Interviewer: The target is a tRNA methyltransferase from Bacillales, possibly just one domain: MKIFENIINHKVSTITTEELLKYAKQFQISINQTQAKQIANYLRGKQVNIFQDSERSKIIKEIAKIAGPDTAREVNKLFMQFTK

The starting antibody Fv, numbered sequentially along each chain, is: VH: QVQLVQSGAEVKKPGASVKVSCKASGYTSTPSEFHWVRQAPGQGLEWMGYILYPIDYLEYNQKFKDRVTMTRDTSTSTVYMELSSLRSEDTAVYYCARLYVLRQELLYWGQGTLVTVSS VL: DVVMTQSPLSLPVTLGQPASISCRSSQSLLDDDGDYSLHWFQQRPGQSPRRLIYKASNRDSGVPDRFSGSGSGTDFTLKISRVEAEDVGVYYCSQFGLGTTTFGGGTKVEIK

Backbone model:
Amino acid sequence: MKIFENIINHKVSTITTEELLKYAKQFQISINQTQAKQIANYLRGKQVNIFQDSERSKIIKEIAKIAGPDTAREVNKLFMQFTK
Amino acid sequence: QVQLVQSGAEVKKPGASVKVSCKASGYTSTPSEFHWVRQAPGQGLEWMGYILYPIDYLEYNQKFKDRVTMTRDTSTSTVYMELSSLRSEDTAVYYCARLYVLRQELLYWGQGTLVTVSS
Amino acid sequence: DVVMTQSPLSLPVTLGQPASISCRSSQSLLDDDGDYSLHWFQQRPGQSPRRLIYKASNRDSGVPDRFSGSGSGTDFTLKISRVEAEDVGVYYCSQFGLGTTTFGGGTKVEIK
């Protein structure tokens, strides 16, 4: 499990705007380019662990600020699939 | 019932490429490692690499890294392995196998794809 | 790369008797989770491989309890407590979790 967690956390901490838009389209999550840039800038370099509930919640709250509560809910559903 | 169905047997000439497909008919959204393992006639198992599903991450066996490309098509729940610059020693049965990352007791194998490389 | 060495290469066995297959790795298979990334596979003639044991000692679903795995570090063993006719085939050990996957050379189990 730690290898998988490290892969995911590293992807989150290094994500580009372009990658974020690609994954959003793949997972059918609504974000525009401005929102994706803001989210990617928030995530890059933060060394977050999305497998920790408190750290994940901070990310979801920030996504809600940037892209709204509906988008944040969809992202949270996705993160829950990776943490179970 | 989770199944992996691979593409059919292929005959290739040296120098050509082959692209083998592996379609998952069960759990398509759950994080999985799709491994490729080959077996030459009368020989043991040889690991070629894996592609992680659904996140863009992969690992290749260094022996094959210059000749193998693994890709996926999320819309069809299919993973692919392409081996280029084929030689006669690449004649083998090529297997895909799906390991569920979060439930490693779940491992499934495809039926195998015979690739014959003959001059 | 991790080298996996199996012994014996060929194992003729008598029905109902125990059998034992050894696997050695060139380096420790202990992963970051404290598990041994060592697995055992069976391949019956003409079939795809089937995993028997994962993480050194855990039996896969549907695997009879006559199969058991043990070992630690670099030395691992697969045991069949009472060999049955359906156990004929080639057995492979394999490692994961060290960046790549490797298989042992295989042990062919035959009935005497």

What is the site like?

Designer: It is mostly helical, with hydrophobic target residues F4, I7, Y23, F27 and F82 alongside M1, K2 and the polar K22 and Q26. Every structure and effect on binding here is a computed best guess, not a measurement.

Interviewer: Do heavy-chain L52A, V101T and L102F make a stronger or weaker binder?

Designer: Much weaker, by prediction. The original residues, in CDR-H2 and CDR-H3, all meet target F4. Shrinking one, making another polar and enlarging the third may spoil that hydrophobic fit, but the model cannot place the variant reliably.

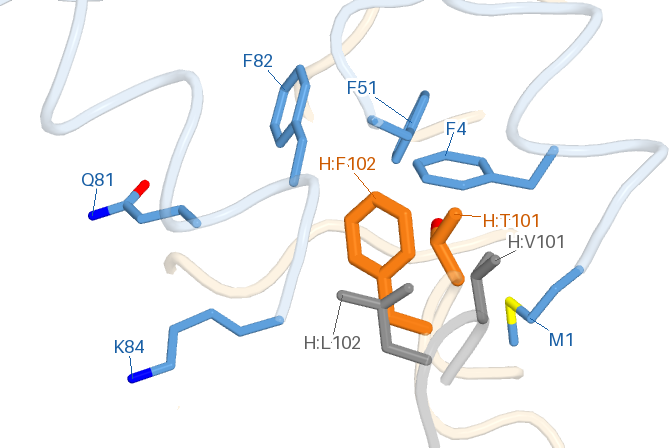
Heavy-chain L102F and V101T overlaid on the earlier pose near target F4 and F82, with old side chains gray, new ones orange and target residues blue. These views use one predicted model apiece and draw its polar contacts as dashes; the text follows the consensus of the predictions, so the two can differ.

Interviewer: How do heavy-chain L52M and I55Y affect the thermodynamic favourability of binding?

Designer: It is predicted to fall sharply. Heavy-chain I55 nestles against target I8, K11 and Y23, where tyrosine may be too bulky, while methionine puts a floppier chain beside target F4. No dependable pose emerges.

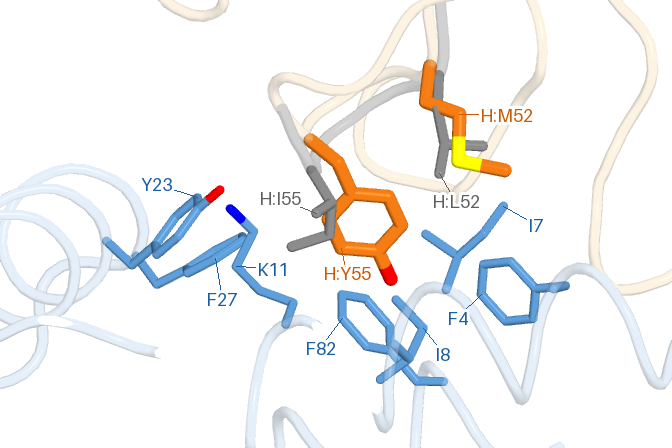
Heavy-chain I55Y and L52M on the earlier pose, near target F4, I8 and Y23.

Interviewer: With heavy-chain P54H, I55W and Y57L, does the design bind more tightly than the baseline?

Designer: No, far less tightly in the prediction. Heavy-chain P54 lies against target F27 and F82 and makes a backbone hydrogen bond to Q26, while heavy-chain Y57 covers target I7. Remodelling so much of CDR-H2 leaves the docking uncertain.

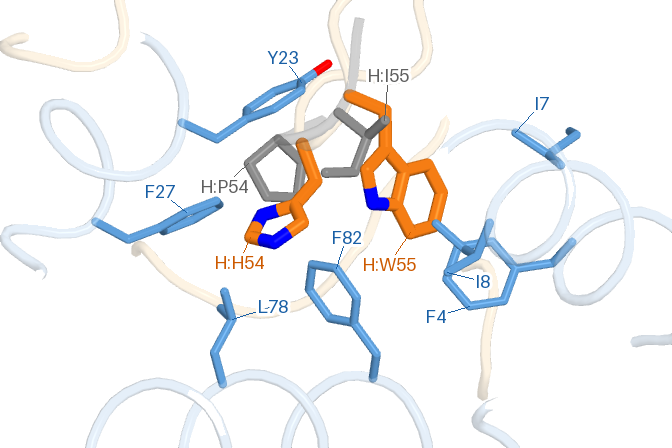
Heavy-chain I55W and P54H on the earlier pose, near target Y23, F27 and F82.

Interviewer: Which way does binding move with heavy-chain I55V, D56F and V101I?

Designer: Steeply downward, the model says. Phenylalanine cannot keep heavy-chain D56's salt bridge to target K22, and the other mutations resize hydrophobic contacts. Without a trustworthy pose, I cannot apportion blame.

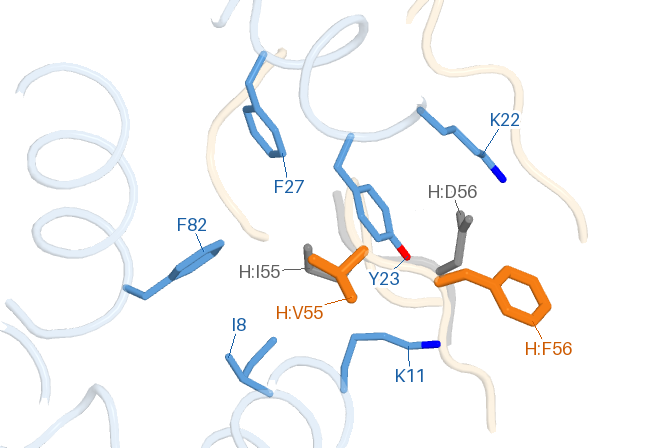
Heavy-chain I55V and D56F near target K22 and Y23.

Interviewer: Is a design with heavy-chain L52D and V101A stronger or weaker?

Designer: It is predicted to be much weaker. Both original residues touch target F4. A charge beside that ring is probably costly, and alanine offers less surface, though no convincing complex confirms this.

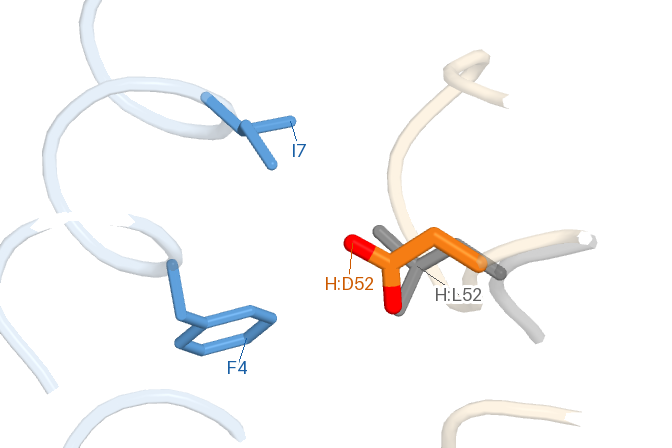
Heavy-chain L52D on the earlier pose, beside target F4 and I7.

Interviewer: What do heavy-chain P54R and light-chain D33Q and G97S do to favourability?

Designer: Computed favourability drops greatly. Arginine brings charge to target F27 and F82, glutamine replaces an aspartate that hydrogen-bonds to target M1's backbone, and serine adds bulk near target I3. The resulting orientation is unresolved.

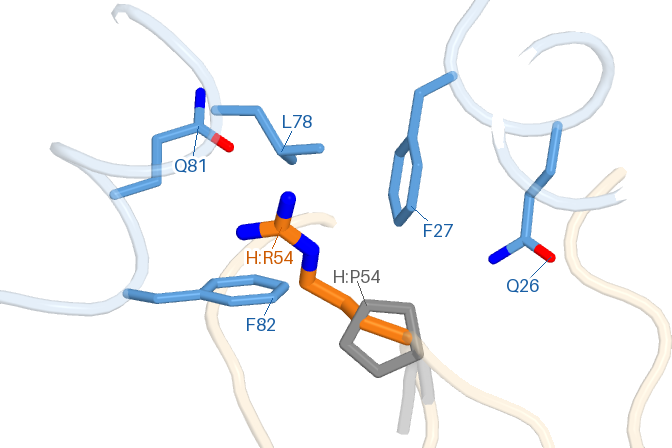
Heavy-chain P54R on the earlier pose, near target Q26, F27 and F82.

Interviewer: Do heavy-chain Y50F and light-chain D32Y tighten binding?

Designer: No, predicted binding is looser. Heavy-chain position 50 loses its faint touch on target I7. Light-chain D32 rests against target K2, which tyrosine only grazes, so losing an acid beside that lysine may matter.

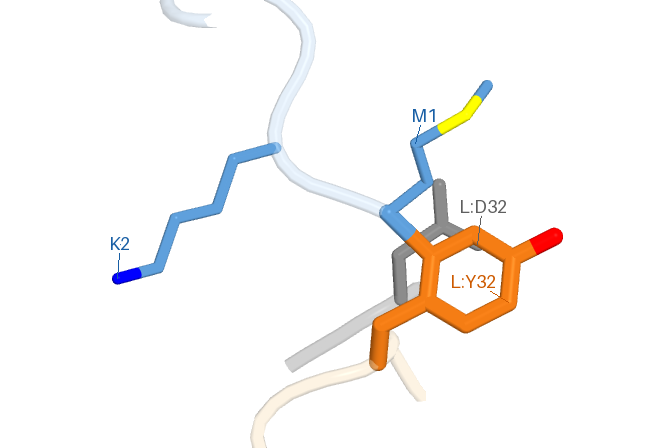
Light-chain D32Y near target M1 and K2, with the old binder laid onto the new pose.

Interviewer: In which direction do heavy-chain Y50E and Y57V take binding?

Designer: Far downward, by prediction. Both tyrosines border target I7, position 50 only marginally. An acid and a small valine presumably suit it poorly, but the variant has no credible placement.

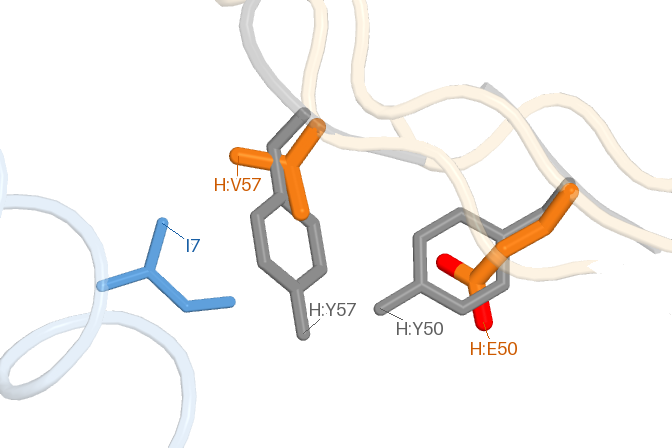
Heavy-chain Y57V and Y50E on the earlier pose, beside target I7.

Interviewer: Is the binder stronger or weaker with heavy-chain L52W and V101L plus light-chain D33E?

Designer: Much weaker, as modelled. All three side chains grow around target M1 and F4. Crowding is plausible, especially from tryptophan, although the pose is too uncertain to show it.

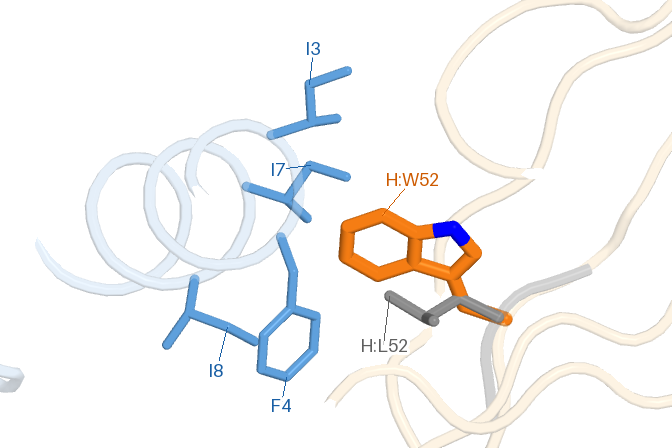
Heavy-chain L52W on the earlier pose, near target F4, I7 and I8.

Interviewer: How does favourability respond to heavy-chain I55Y, V101L and L102S?

Designer: It is expected to plunge. Heavy-chain L102 spans target M1, F4, F82 and K84, which small, polar serine could hardly do. The other mutations also appear in earlier losing designs, and again no firm pose results.

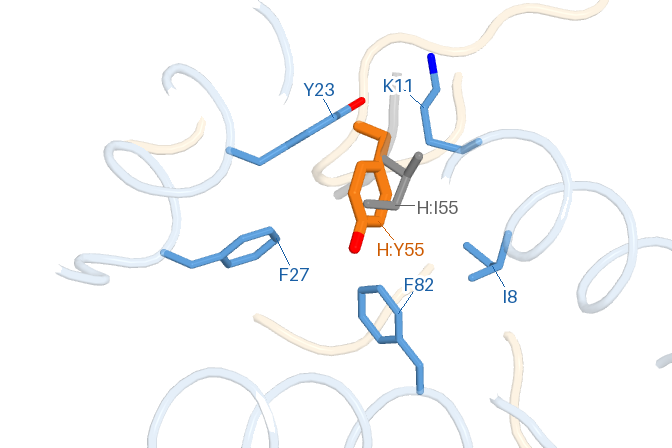
Heavy-chain I55Y on the earlier pose, near target I8, K11 and Y23.

Interviewer: Do heavy-chain V101P and light-chain D32E and L98I give tighter binding?

Designer: Yes, far tighter by prediction, making this the baseline. Proline keeps target F4, releases M1 and may stiffen CDR-H3, where L102 gains target T83. Light-chain E32 keeps an acid against target K2, while position 98 still lacks steady contact. Heavy-chain P54 and D56 lose their polar links to target K22, Y23 and Q26, so contacts alone do not explain the gain.

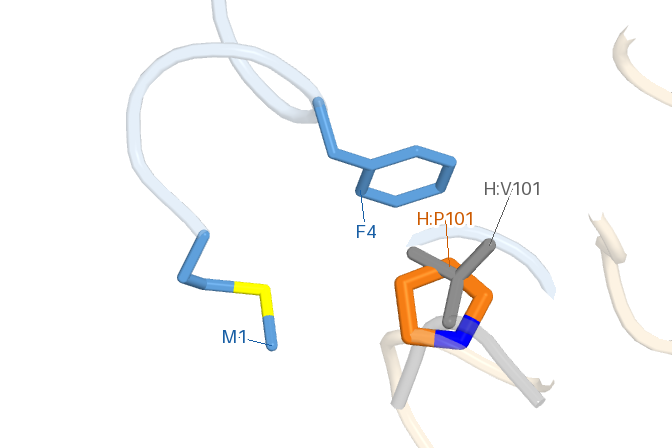
Heavy-chain V101P beside target M1 and F4.

Interviewer: Which way does binding go with heavy-chain L58V and light-chain I98D?

Designer: There is essentially no predicted change, so the baseline stays. Heavy-chain position 58 makes no steady contact, and the new aspartate just brushes target I3. The links to target K22 and Q26 return and heavy-chain I55 reaches target F82, without net benefit.

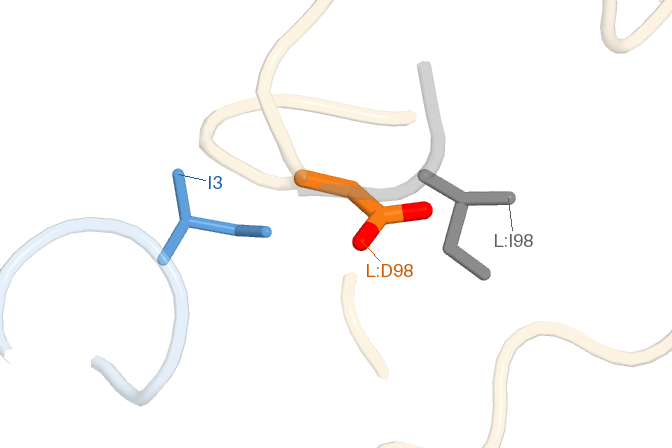
Light-chain I98D near target I3, with the old binder laid onto the new pose.

Interviewer: Do heavy-chain P31V and L52V with light-chain D33G strengthen or weaken the binder?

Designer: They weaken it greatly in the model. Heavy-chain V31 retains target F4 and F82, but the shorter V52 scarcely reaches F4, and glycine loses a slight touch on target M1 and K2. Heavy-chain L102 also leaves target M1 and F82, and heavy-chain R72 nears the like-charged target K22. Regaining heavy-chain D56's polar bonds apparently cannot compensate.

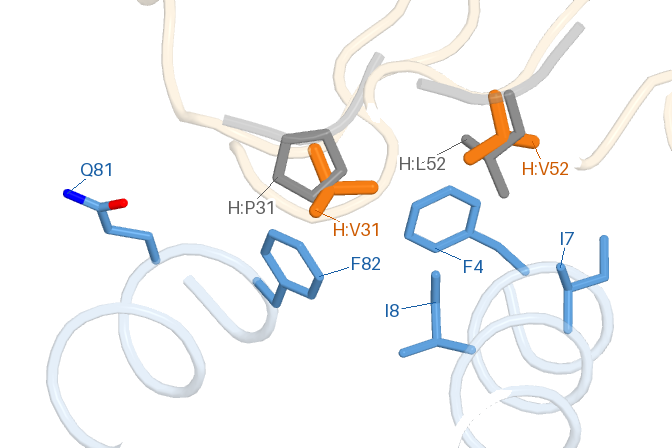
Heavy-chain P31V and L52V near target F4 and F82.

Interviewer: How is favourability affected by heavy-chain E33L, Y100F and Q104E?

Designer: Predicted favourability rises, and this becomes the baseline. Of the three positions, only 104 gains a steady contact, with target M1. The others become more hydrophobic and may act indirectly. The links to target K22 and Q26 reappear, and heavy-chain I55 trades target K11 for F82. No single mutation can take the credit.

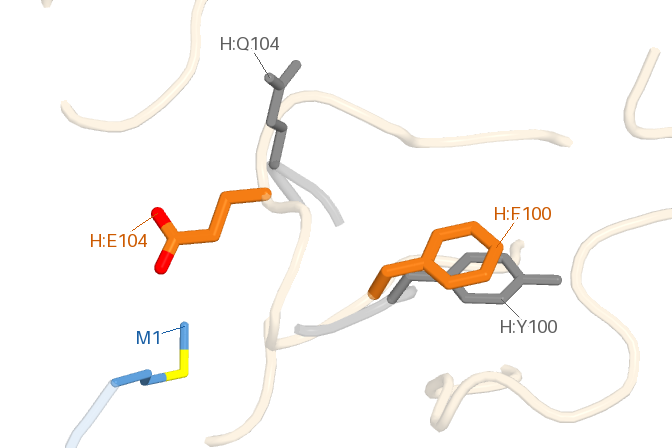
Heavy-chain Q104E and Y100F, with target M1.

Interviewer: Is binding tighter with heavy-chain L52F and I55Q plus light-chain D33W?

Designer: No, it is modelled as far looser. Glutamine puts a polar group against target Y23 and F82, phenylalanine may crowd target F4, and tryptophan replaces an aspartate now hydrogen-bonded to target K2's backbone. The model settles on no clear arrangement.

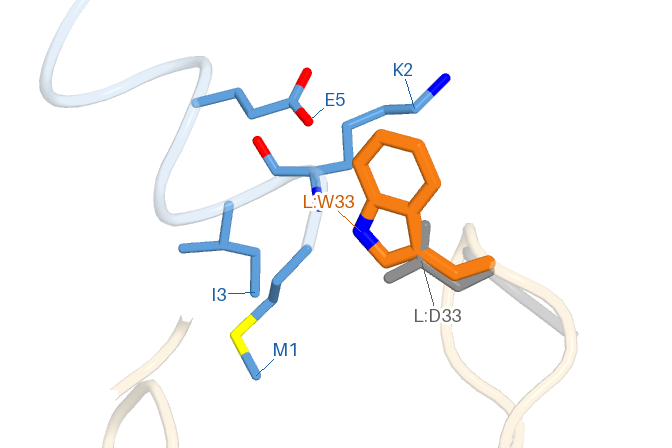
Light-chain D33W on the earlier pose, near target M1 and K2.

Interviewer: What direction does binding take with heavy-chain S29L, Y57R and L102Y?

Designer: Downward, by prediction. Tyrosine keeps target F4 and F82, adds M1, F51, T83 and K84, and hydrogen-bonds to E5. Arginine still meets target I7. However, leucine only skims target Q81, where serine sits snugly, and heavy-chain I55 leaves target F82 for I8 and K11. More contacts need not mean a better fit.

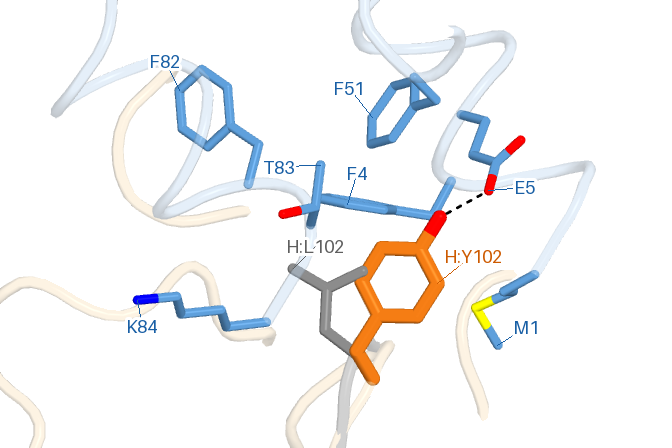
Heavy-chain L102Y among target F4, E5, F51 and F82.

Interviewer: On this baseline, do heavy-chain L58V and light-chain I98D make a stronger or weaker binder?

Designer: Stronger, by prediction, so both are kept. Heavy-chain position 58 still lacks steady contact. Light-chain I98 here touches target M1, I3, F4 and I7, whereas aspartate only grazes I3. Heavy-chain D56 loses its backbone bond to target Y23, but heavy-chain R72 no longer sits close to target K22, perhaps easing repulsion. The contacts explain little, and the pair's earlier neutrality suggests that background matters.

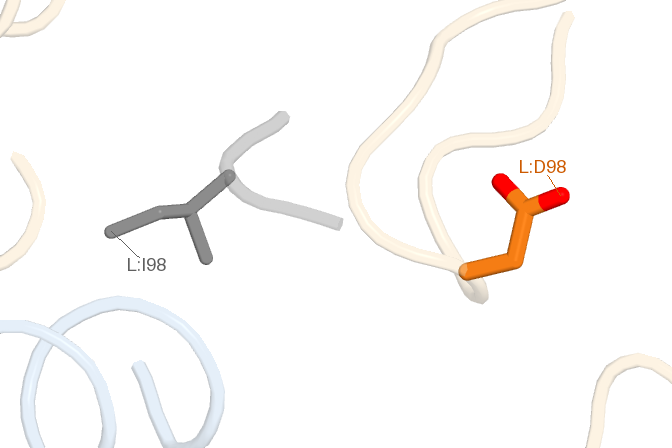
Light-chain I98D, with the old binder laid onto the new pose and no target residue near enough to draw.

Interviewer: Which design is best overall?

Designer: That one, with a confident modelled interface and far better predicted binding than the start. It carries heavy-chain E33L, L58V, Y100F, V101P and Q104E, and light-chain D32E and L98D: VH: QVQLVQSGAEVKKPGASVKVSCKASGYTSTPSLFHWVRQAPGQGLEWMGYILYPIDYVEYNQKFKDRVTMTRDTSTSTVYMELSSLRSEDTAVYYCARLFPLREELLYWGQGTLVTVSS VL: DVVMTQSPLSLPVTLGQPASISCRSSQSLLDEDGDYSLHWFQQRPGQSPRRLIYKASNRDSGVPDRFSGSGSGTDFTLKISRVEAEDVGVYYCSQFGDGTTTFGGGTKVEIK

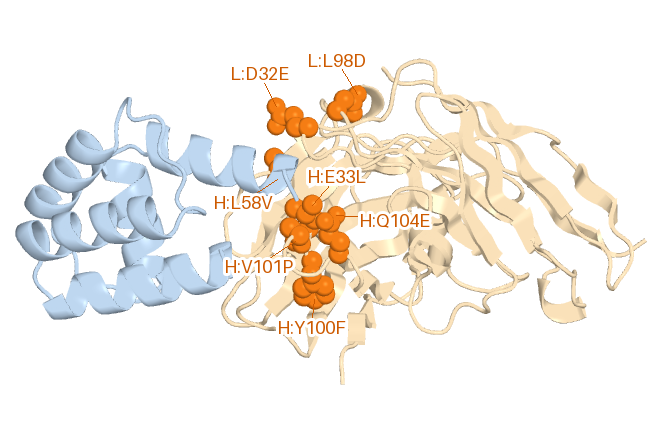
The whole final complex, target pale blue and binder pale orange, with side chains changed from the start as orange spheres.

Interviewer: What does this target want from a binder?

Designer: The predictions favor compact hydrophobic side chains around target F4 and F82: heavy-chain P31, L52, P101 and L102, with P54 and I55 extending to target F27 and Y23. Heavy-chain Y57 covers target I7. At the rim they favor acids, with heavy-chain D56 pairing with target K22, heavy-chain E104 meeting M1, and light-chain positions 32 and 33 staying acidic. Heavy-chain P54's backbone and framework R72 hydrogen-bond to target Q26.

They disfavor bulky aromatics or polar replacements in the hydrophobic centre, and every design that alters heavy-chain L52 or I55 fares far worse. Since the mutations come in groups, these preferences are inferences.